A nanobody against a Gammaproteobacterial AAA family ATPase

The target is an AAA family ATPase from Gammaproteobacteria, and the sequence used may be only one of its domains. AAA proteins typically use ATP to drive mechanical work on other molecules.

Target sequence: MKTAFLTVLFNDVWYMMDSEMACKRRYTDLTMIIRPDFRELPLYDFILEFKYLKLTEVKLSGAEVKKLSLKKLKALEPVKEKLAEAKQQLLDYQTCLEEECHEVLKLQLISVVAVGFDRVVWQKVLKQ

The site is mostly a β-sheet surface. Phe46, Leu48, Ile110, Val112 and Trp122 form a greasy, partly aromatic center, with Trp14, Tyr15, Met17 and Met32 to one side. Pro42 and Tyr44 lie in and beside a neighboring loop, and Lys106 and Lys124 add positive charge.

The binder is a nanobody, numbered sequentially along the chain.

Starting nanobody: QVQLQESGGGLEQAGDSLRLSCAASGLTDGFQVDGWFRQAPGKEREFVAYISADDGNTYYTNSVKGRFTISRDNAKNTVYLQMNSLKPEDTAVYYCARYVIYFSPRGVRPELYWGQGTQVTVSS

Predicted structure:
Amino acid sequence: MKTAFLTVLFNDVWYMMDSEMACKRRYTDLTMIIRPDFRELPLYDFILEFKYLKLTEVKLSGAEVKKLSLKKLKALEPVKEKLAEAKQQLLDYQTCLEEECHEVLKLQLISVVAVGFDRVVWQKVLKQ
Amino acid sequence: QVQLQESGGGLEQAGDSLRLSCAASGLTDGFQVDGWFRQAPGKEREFVAYISADDGNTYYTNSVKGRFTISRDNAKNTVYLQMNSLKPEDTAVYYCARYVIYFSPRGVRPELYWGQGTQVTVSS
């Protein structure tokens, strides 16, 4: 389902954007790497992992989900599980990317969990 | 829609200090980096400094390290550039910029917002 949910809106002036970029046998849903011509800019490079939960999986209605604060959404057990899955995938991919890449990357690892169609939580993953 | 408004520019003598402000309007919900760029006469716009909204990490172009400090006041939704030990080479129009990555269930939408610019002139 990963590819069907990702939309790369446009290549940014500063970024190469790639979906499902492989590093050996590891994948991430979206990679945003500063274009070589702009590498001297001290901008972040990003890798992102997207997870999806149906409303039935959180056992809440759409109206209930819309009312929750971001803190409470992140505290839901199914959301915590998806964030943990995304975190591990991102850390594994980061390790591969740093071994294969000759350039010094300033990686930000971003977990994104969608709950139904209306709510998204995102979290920066701390590097090891 | 995010709107950025710079203020605090002016004419200064070399060695003086100046503080630029960038007031933002509009809410953003995404990964956010705020920064300053400048454009000197006859040159292209260049990076000066940025600050990440989530962890406060800062970065500076080499020519301003140790002299300029970027900071952010979250309550006021305002970014500052404290410019100390000004040099004639710092003469430029200074632009506030906000880079936001918006997340949705279907992907990401990066956006780059610019202010209108404020003139800083440093005479010897």
């Amino acid at each position: 389902m990963k590819t069907a949910f990702l939309t790369v809106l446009f290549n940014d002036v500063w970024y190469m954007m790639d979906s499902e970029m492989a590093c050996k046998r590891r994948y991430t849903d979206l990679t945003m790497i500063i274009r070589p011509d702009f590498r001297e800019l001290p901008l972040y490079d990003f890798i992102l992992e997207f997870k999806y939960l149906k409303l039935t999986e959180v056992k809440l209605s759409g109206a209930e989900v819309k009312k929750l604060s971001l803190k409470k959404l992140k505290a839901l057990e199914p959301v915590k599980e998806k964030l943990a899955e995304a975190k591990q995938q991102l850390l594994d991919y980061q390790t591969c990317l740093e071994e294969e890449c000759h350039e010094v990357l300033k990686l930000q690892l971003i977990s994104v969990v969608a709950v139904g169609f209306d709510r998204v939580v995102w979290q920066k993953v701390l590097k090891q | 829609q995010v709107q950025l408004q710079e203020s605090g520019g002016g004419l200064e003598q070399a060695g003086d200090s100046l503080r630029l402000s960038c007031a933002a309007s509009g809410l953003t919900d995404g990964f956010q980096v705020d920064g300053w760029f400048r454009q000197a006469p006859g040159k292209e716009r260049e990076f000066v400094a940025y600050i990440s909204a989530d962890d406060g990490n800062t970065y500076y172009t080499n020519s301003v390290k140790g002299r300029f400090t970027i900071s952010r006041d979250n309550a006021k939704n305002t970014v500052y550039l404290q410019m100390n030990s000004l040099k004639p080479e710092d003469t430029a129009v200074y632009y506030c910029a906000r880079y936001v990555i918006y997340f949705s269930p279907r992907g990401v939408r990066p956006e780059l917002y610019w202010g209108q610019g404020t003139q800083v002139t440093v005479s010897s």

In the starting model, Phe31 (CDR1) and Phe103 (CDR3) cover the greasy center, Asp54 and Asp55 (CDR2) pair with target Lys124, and Tyr59 (CDR2) lies against Pro42, Tyr44 and Lys106. All structures and outcomes here are computed, not measured, and should not be read as experimental evidence of binding. Each mutant is compared with the baseline, the best design so far.

1. Carrying Y59K in CDR2 and G107H in CDR3, the complex is predicted to be about as stable as the baseline, which stays. Tyr59 packs against target Pro42, Tyr44 and Lys106; Lys59 loses that packing and sits near Lys106, a like charge. His107 gains packing on target Leu6, which may offset some of the cost.

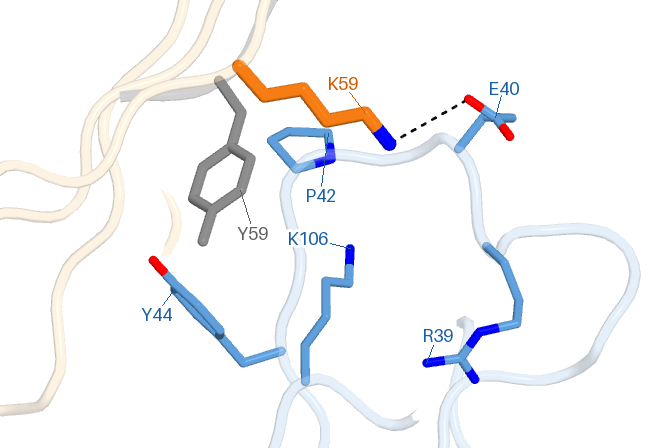
Close-up of Y59K, with the old side chain gray, the new one orange, and target residues Arg39, Glu40, Pro42, Tyr44 and Lys106 blue. The close-ups each come from a single predicted structure, whose polar contacts are dashed; only those that persist from model to model count as bonds in the text.

2. The binder bearing F31L in CDR1 and S52F in CDR2 is expected to stick to the target about as well as the baseline, which is kept. Leu31 still packs on target Phe46, Ile110 and Trp122 but loses Tyr44 and Gln108. Phe52 now packs on Tyr44, so one greasy contact may simply replace another.

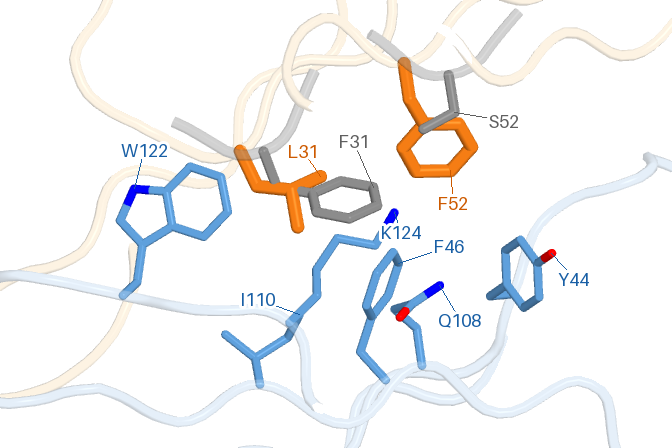
Close-up of F31L and S52F with target residues Tyr44, Phe46, Gln108, Ile110, Trp122 and Lys124.

3. As long as S52E in CDR2 is included, the binder is predicted to outdo the baseline, and this mutant becomes the new one. Ser52 makes only slight contact with target Tyr44, whereas Glu52 forms a salt bridge with Lys124. The likely reason is charge: a third acidic side chain joins Asp54 and Asp55 around that lysine.

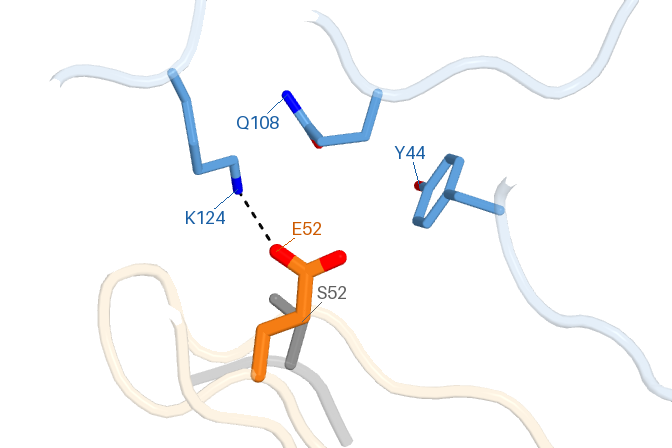
Close-up of S52E with target residues Tyr44, Gln108 and Lys124.

4. Carrying R106V and V108L, both in CDR3, the complex is predicted to be far less stable than the baseline, which stands. Val106 replaces an arginine that has little contact to lose. Leu108 trades packing on target Leu30 for Leu48 and Phe50. Elsewhere, Asp54 loses its salt bridge with Lys124 and Pro105 its packing on Ala114. The bulkier Leu108 may disturb the loop, but the two changes are not separated.

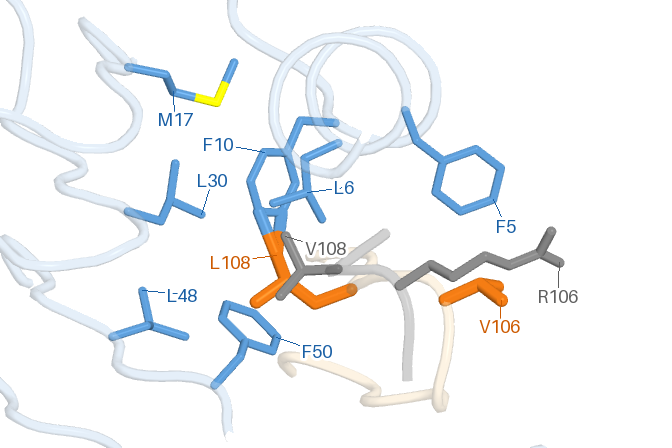
Close-up of V108L and R106V with target residues Phe5, Leu6, Phe10, Met17, Leu30, Leu48 and Phe50.

5. The binder bearing F31Y in CDR1 with Y99F and V108A in CDR3 is predicted to stick to the target better than the baseline, and it takes over that role. Tyr31 keeps its packing on target Phe46, Ile110, Trp122 and Lys124. Phe99 stays on Tyr15 and swaps Trp14 for Phe46, while Ala108 touches its neighbors only lightly. Glu52 also gains a hydrogen bond to Gln108. The less polar Phe99 may suit this greasy surface, but the gain belongs to the trio.

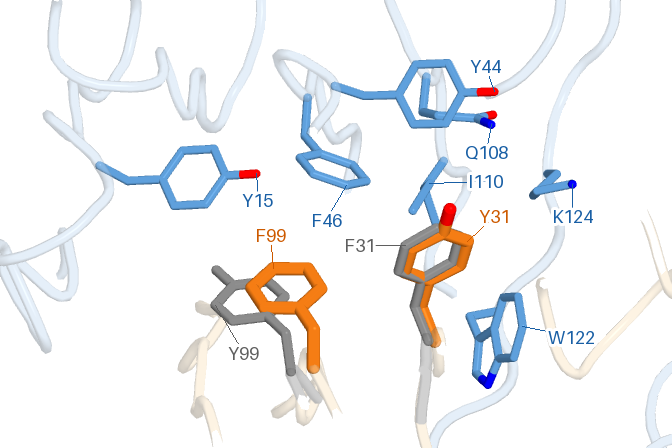
Close-up of F31Y and Y99F with target residues Tyr15, Tyr44, Phe46, Gln108, Ile110, Trp122 and Lys124.

6. As long as D54R in CDR2 and A108G in CDR3 are included, the binder is predicted to fall far behind the baseline, which remains. Asp54 packs on target Trp122 and pairs with Lys124. The model cannot place Arg54 or Gly108 with confidence. Putting a positive charge where an acid faced a lysine is a plausible cause, though A108G may contribute.

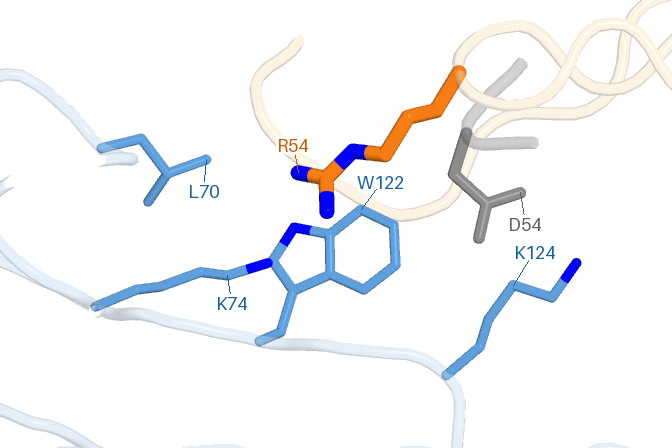
Close-up of D54R with target residues Leu70, Lys74, Trp122 and Lys124.

7. Carrying Y31F in CDR1 and F99L in CDR3, the complex is predicted to be about as stable as the baseline, which is retained. Phe31 keeps target Phe46, Trp122 and Lys124 but loses Ile110. Leu99 holds Tyr15 and exchanges Phe46 for Trp14. Both replacements remain greasy, which probably explains the small effect, even though Glu52 loses its hydrogen bond to Gln108.

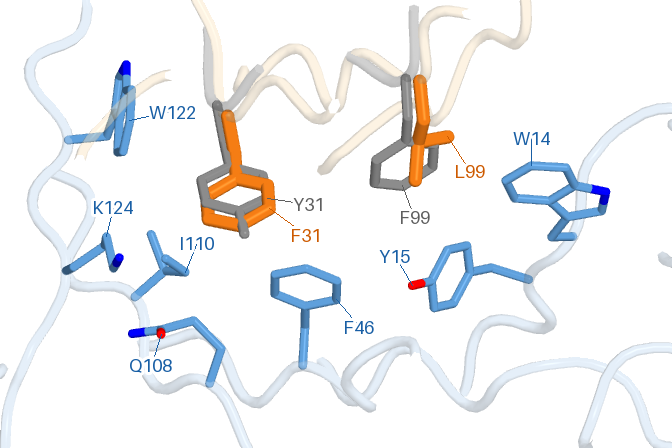
Close-up of Y31F and F99L with target residues Trp14, Tyr15, Phe46, Gln108, Ile110, Trp122 and Lys124.

8. The binder bearing D55Q in CDR2 is predicted to stick to the target worse than the baseline, which stays. Asp55 forms a salt bridge with target Lys124; Gln55 offers that lysine a hydrogen bond and adds packing on Leu126. With only one change made, the lost negative charge is the likeliest cause.

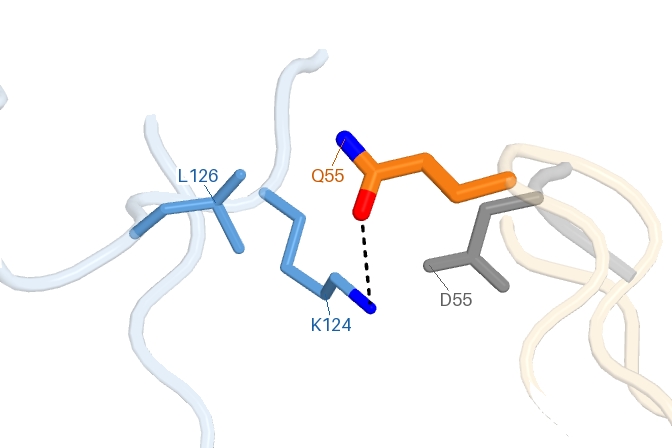
Close-up of D55Q with target residues Lys124 and Leu126.

9. As long as L112I in CDR3 is included, the binder is expected to track the baseline closely, and the baseline is unchanged. Leu112 and Ile112 both pack on target Trp14. They are similar in size and equally greasy, which fits the result, although Glu52 loses its hydrogen bond to Gln108.

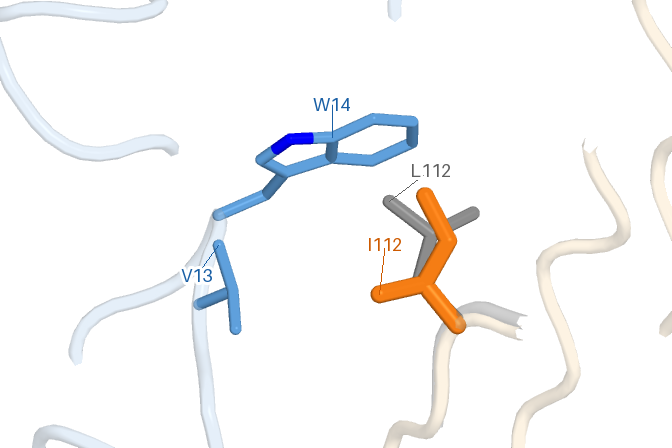
Close-up of L112I with target residues Val13 and Trp14.

10. Carrying F99V, R109F and L112V, all in CDR3, the complex is predicted to be less stable than the baseline, which holds. Val99 gives up target Tyr15 and Phe46 for Trp14, and Phe109 loses the contact Arg109 had with Phe10. Val112 keeps Trp14, adds Phe10, and gains a backbone hydrogen bond to Asn11. The small Val99 may cover too little surface, but the three changes cannot be told apart.

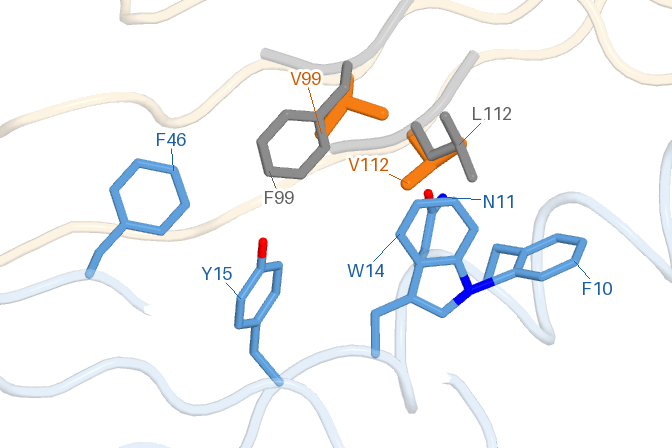
Close-up of L112V and F99V with target residues Phe10, Asn11, Trp14, Tyr15 and Phe46.

11. The binder bearing Y31F in CDR1 and F103L in CDR3 is predicted to stick to the target worse than the baseline, which is kept. Phe31 preserves all of Tyr31's packing and adds Gln108. Leu103 holds target Val112 and Trp122 but loses Leu48 and Ile110. The smaller, non-aromatic Leu103 is the likelier culprit, since Y31F also appears in mutant 7 without a clear cost.

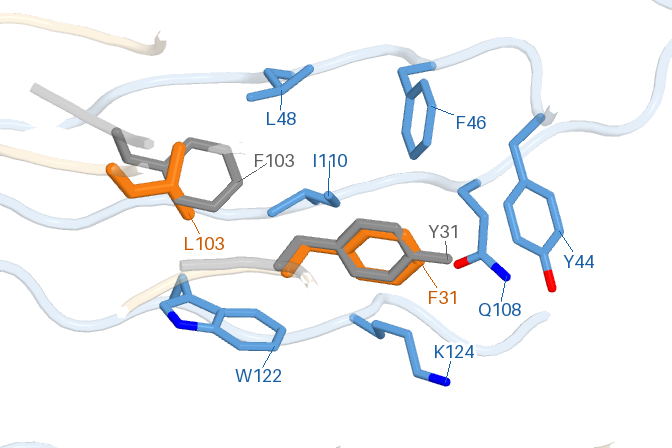
Close-up of Y31F and F103L with target residues Tyr44, Phe46, Leu48, Gln108, Ile110, Trp122 and Lys124.

12. As long as P105G and A108L, both in CDR3, are included, the binder is predicted to do far worse than the baseline, which stands. Pro105 packs on target Ala114 and Val120, and Ala108 sits lightly among several greasy residues. Neither replacement is placed confidently. Glycine has no side chain to pack and leucine is bulkier than alanine, so either could be to blame.

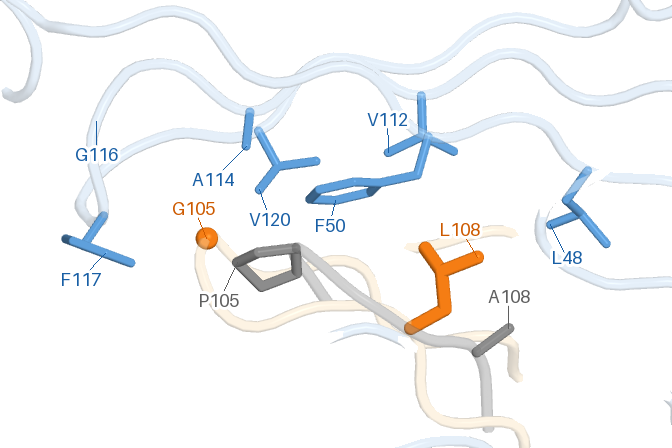
Close-up of A108L and P105G with target residues Leu48, Phe50, Val112, Ala114, Gly116, Phe117 and Val120.

13. Carrying G30S and Q32I, both in CDR1, the complex is predicted to be more stable than the baseline, and this mutant replaces it. Ser30 only grazes target Trp122, as Gly30 did, and residue 32 has no lasting contact before or after. Nearby Asp29 gains a salt bridge with Arg119, which may help, but the contacts do not show how either change would bring this about.

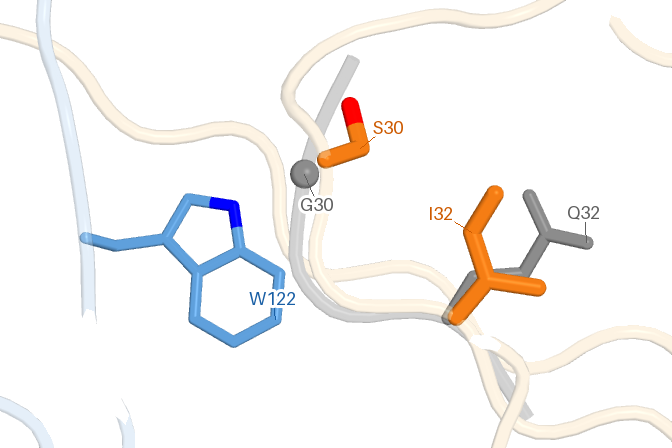
Close-up of G30S and Q32I with target residue Trp122.

14. The binder bearing D54R and Y59E in CDR2 with F103W in CDR3 is predicted to stick to the target far worse than the baseline, which remains. Arg54 loses the salt bridge with target Lys124 and packs on Leu70 and Trp122. Glu59 loses Tyr59's packing on Pro42. Trp103 actually touches more of the greasy center, adding Phe50 and Val120. Reversed charge at 54 is again a reasonable suspect, though not an isolated one.

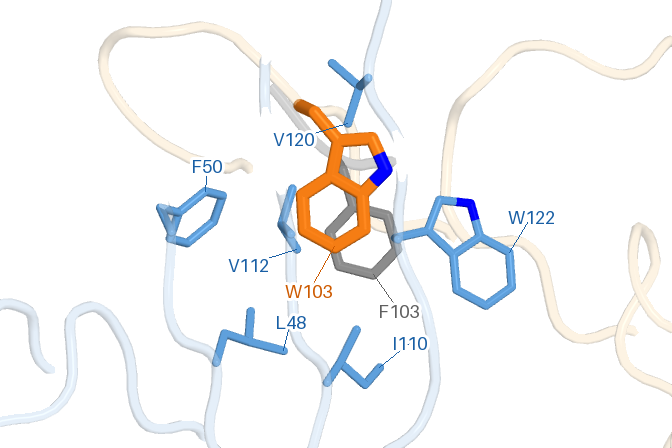
Close-up of F103W with target residues Leu48, Phe50, Ile110, Val112, Val120 and Trp122.

15. As long as P110H in CDR3 is included, the binder is expected to perform about as well as the baseline, which is unchanged. Pro110 and His110 both pack on target Tyr15, Met17 and Met32. That shared packing probably accounts for the even result.

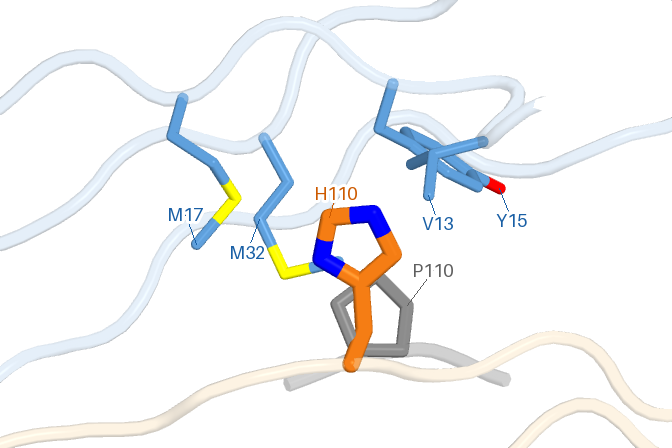
Close-up of P110H with target residues Val13, Tyr15, Met17 and Met32.

The overall best is therefore mutant 13, which carries S52E, F31Y, Y99F, V108A, G30S and Q32I. It is predicted to be far better than the starting nanobody, with moderate confidence in its modelled interface.

Final nanobody: QVQLQESGGGLEQAGDSLRLSCAASGLTDSYIVDGWFRQAPGKEREFVAYIEADDGNTYYTNSVKGRFTISRDNAKNTVYLQMNSLKPEDTAVYYCARFVIYFSPRGARPELYWGQGTQVTVSS

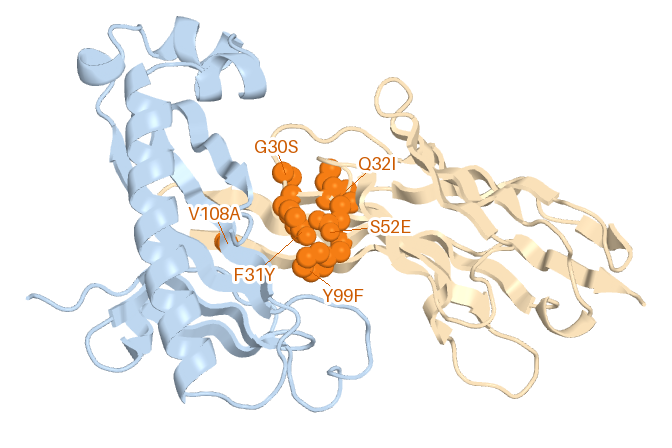
The whole final complex, with the target pale blue, the binder pale orange, and the side chains that differ from the start shown as orange spheres.

What this target wants from a binder, as far as the predictions go, is negative charge beside a greasy, well-filled surface. Around target Lys124 they favor acids at binder positions 52, 54 and 55. The evidence is cleanest for Glu52 and Asp55, each tested alone; arginine at 54 appears only in mutants that fare far worse, always with other changes.

Against Phe46, Ile110 and Trp122, position 31 accepts tyrosine, phenylalanine and perhaps leucine. Phenylalanine looks like the safest choice at 103, since leucine and tryptophan both occur in losing combinations. Position 99 seems to tolerate phenylalanine or leucine, with valine doubtful. Leucine or isoleucine serves at 112 against Trp14, and proline or histidine at 110.

Alanine at 108 and proline at 105 are best left alone: leucine or glycine at 108, and glycine at 105, occur only in mutants that fare far worse, though never by themselves. Position 59 remains unsettled. Above all, the predictions advise against putting positive charge near Lys124 or trimming the side chains that cover the greasy center.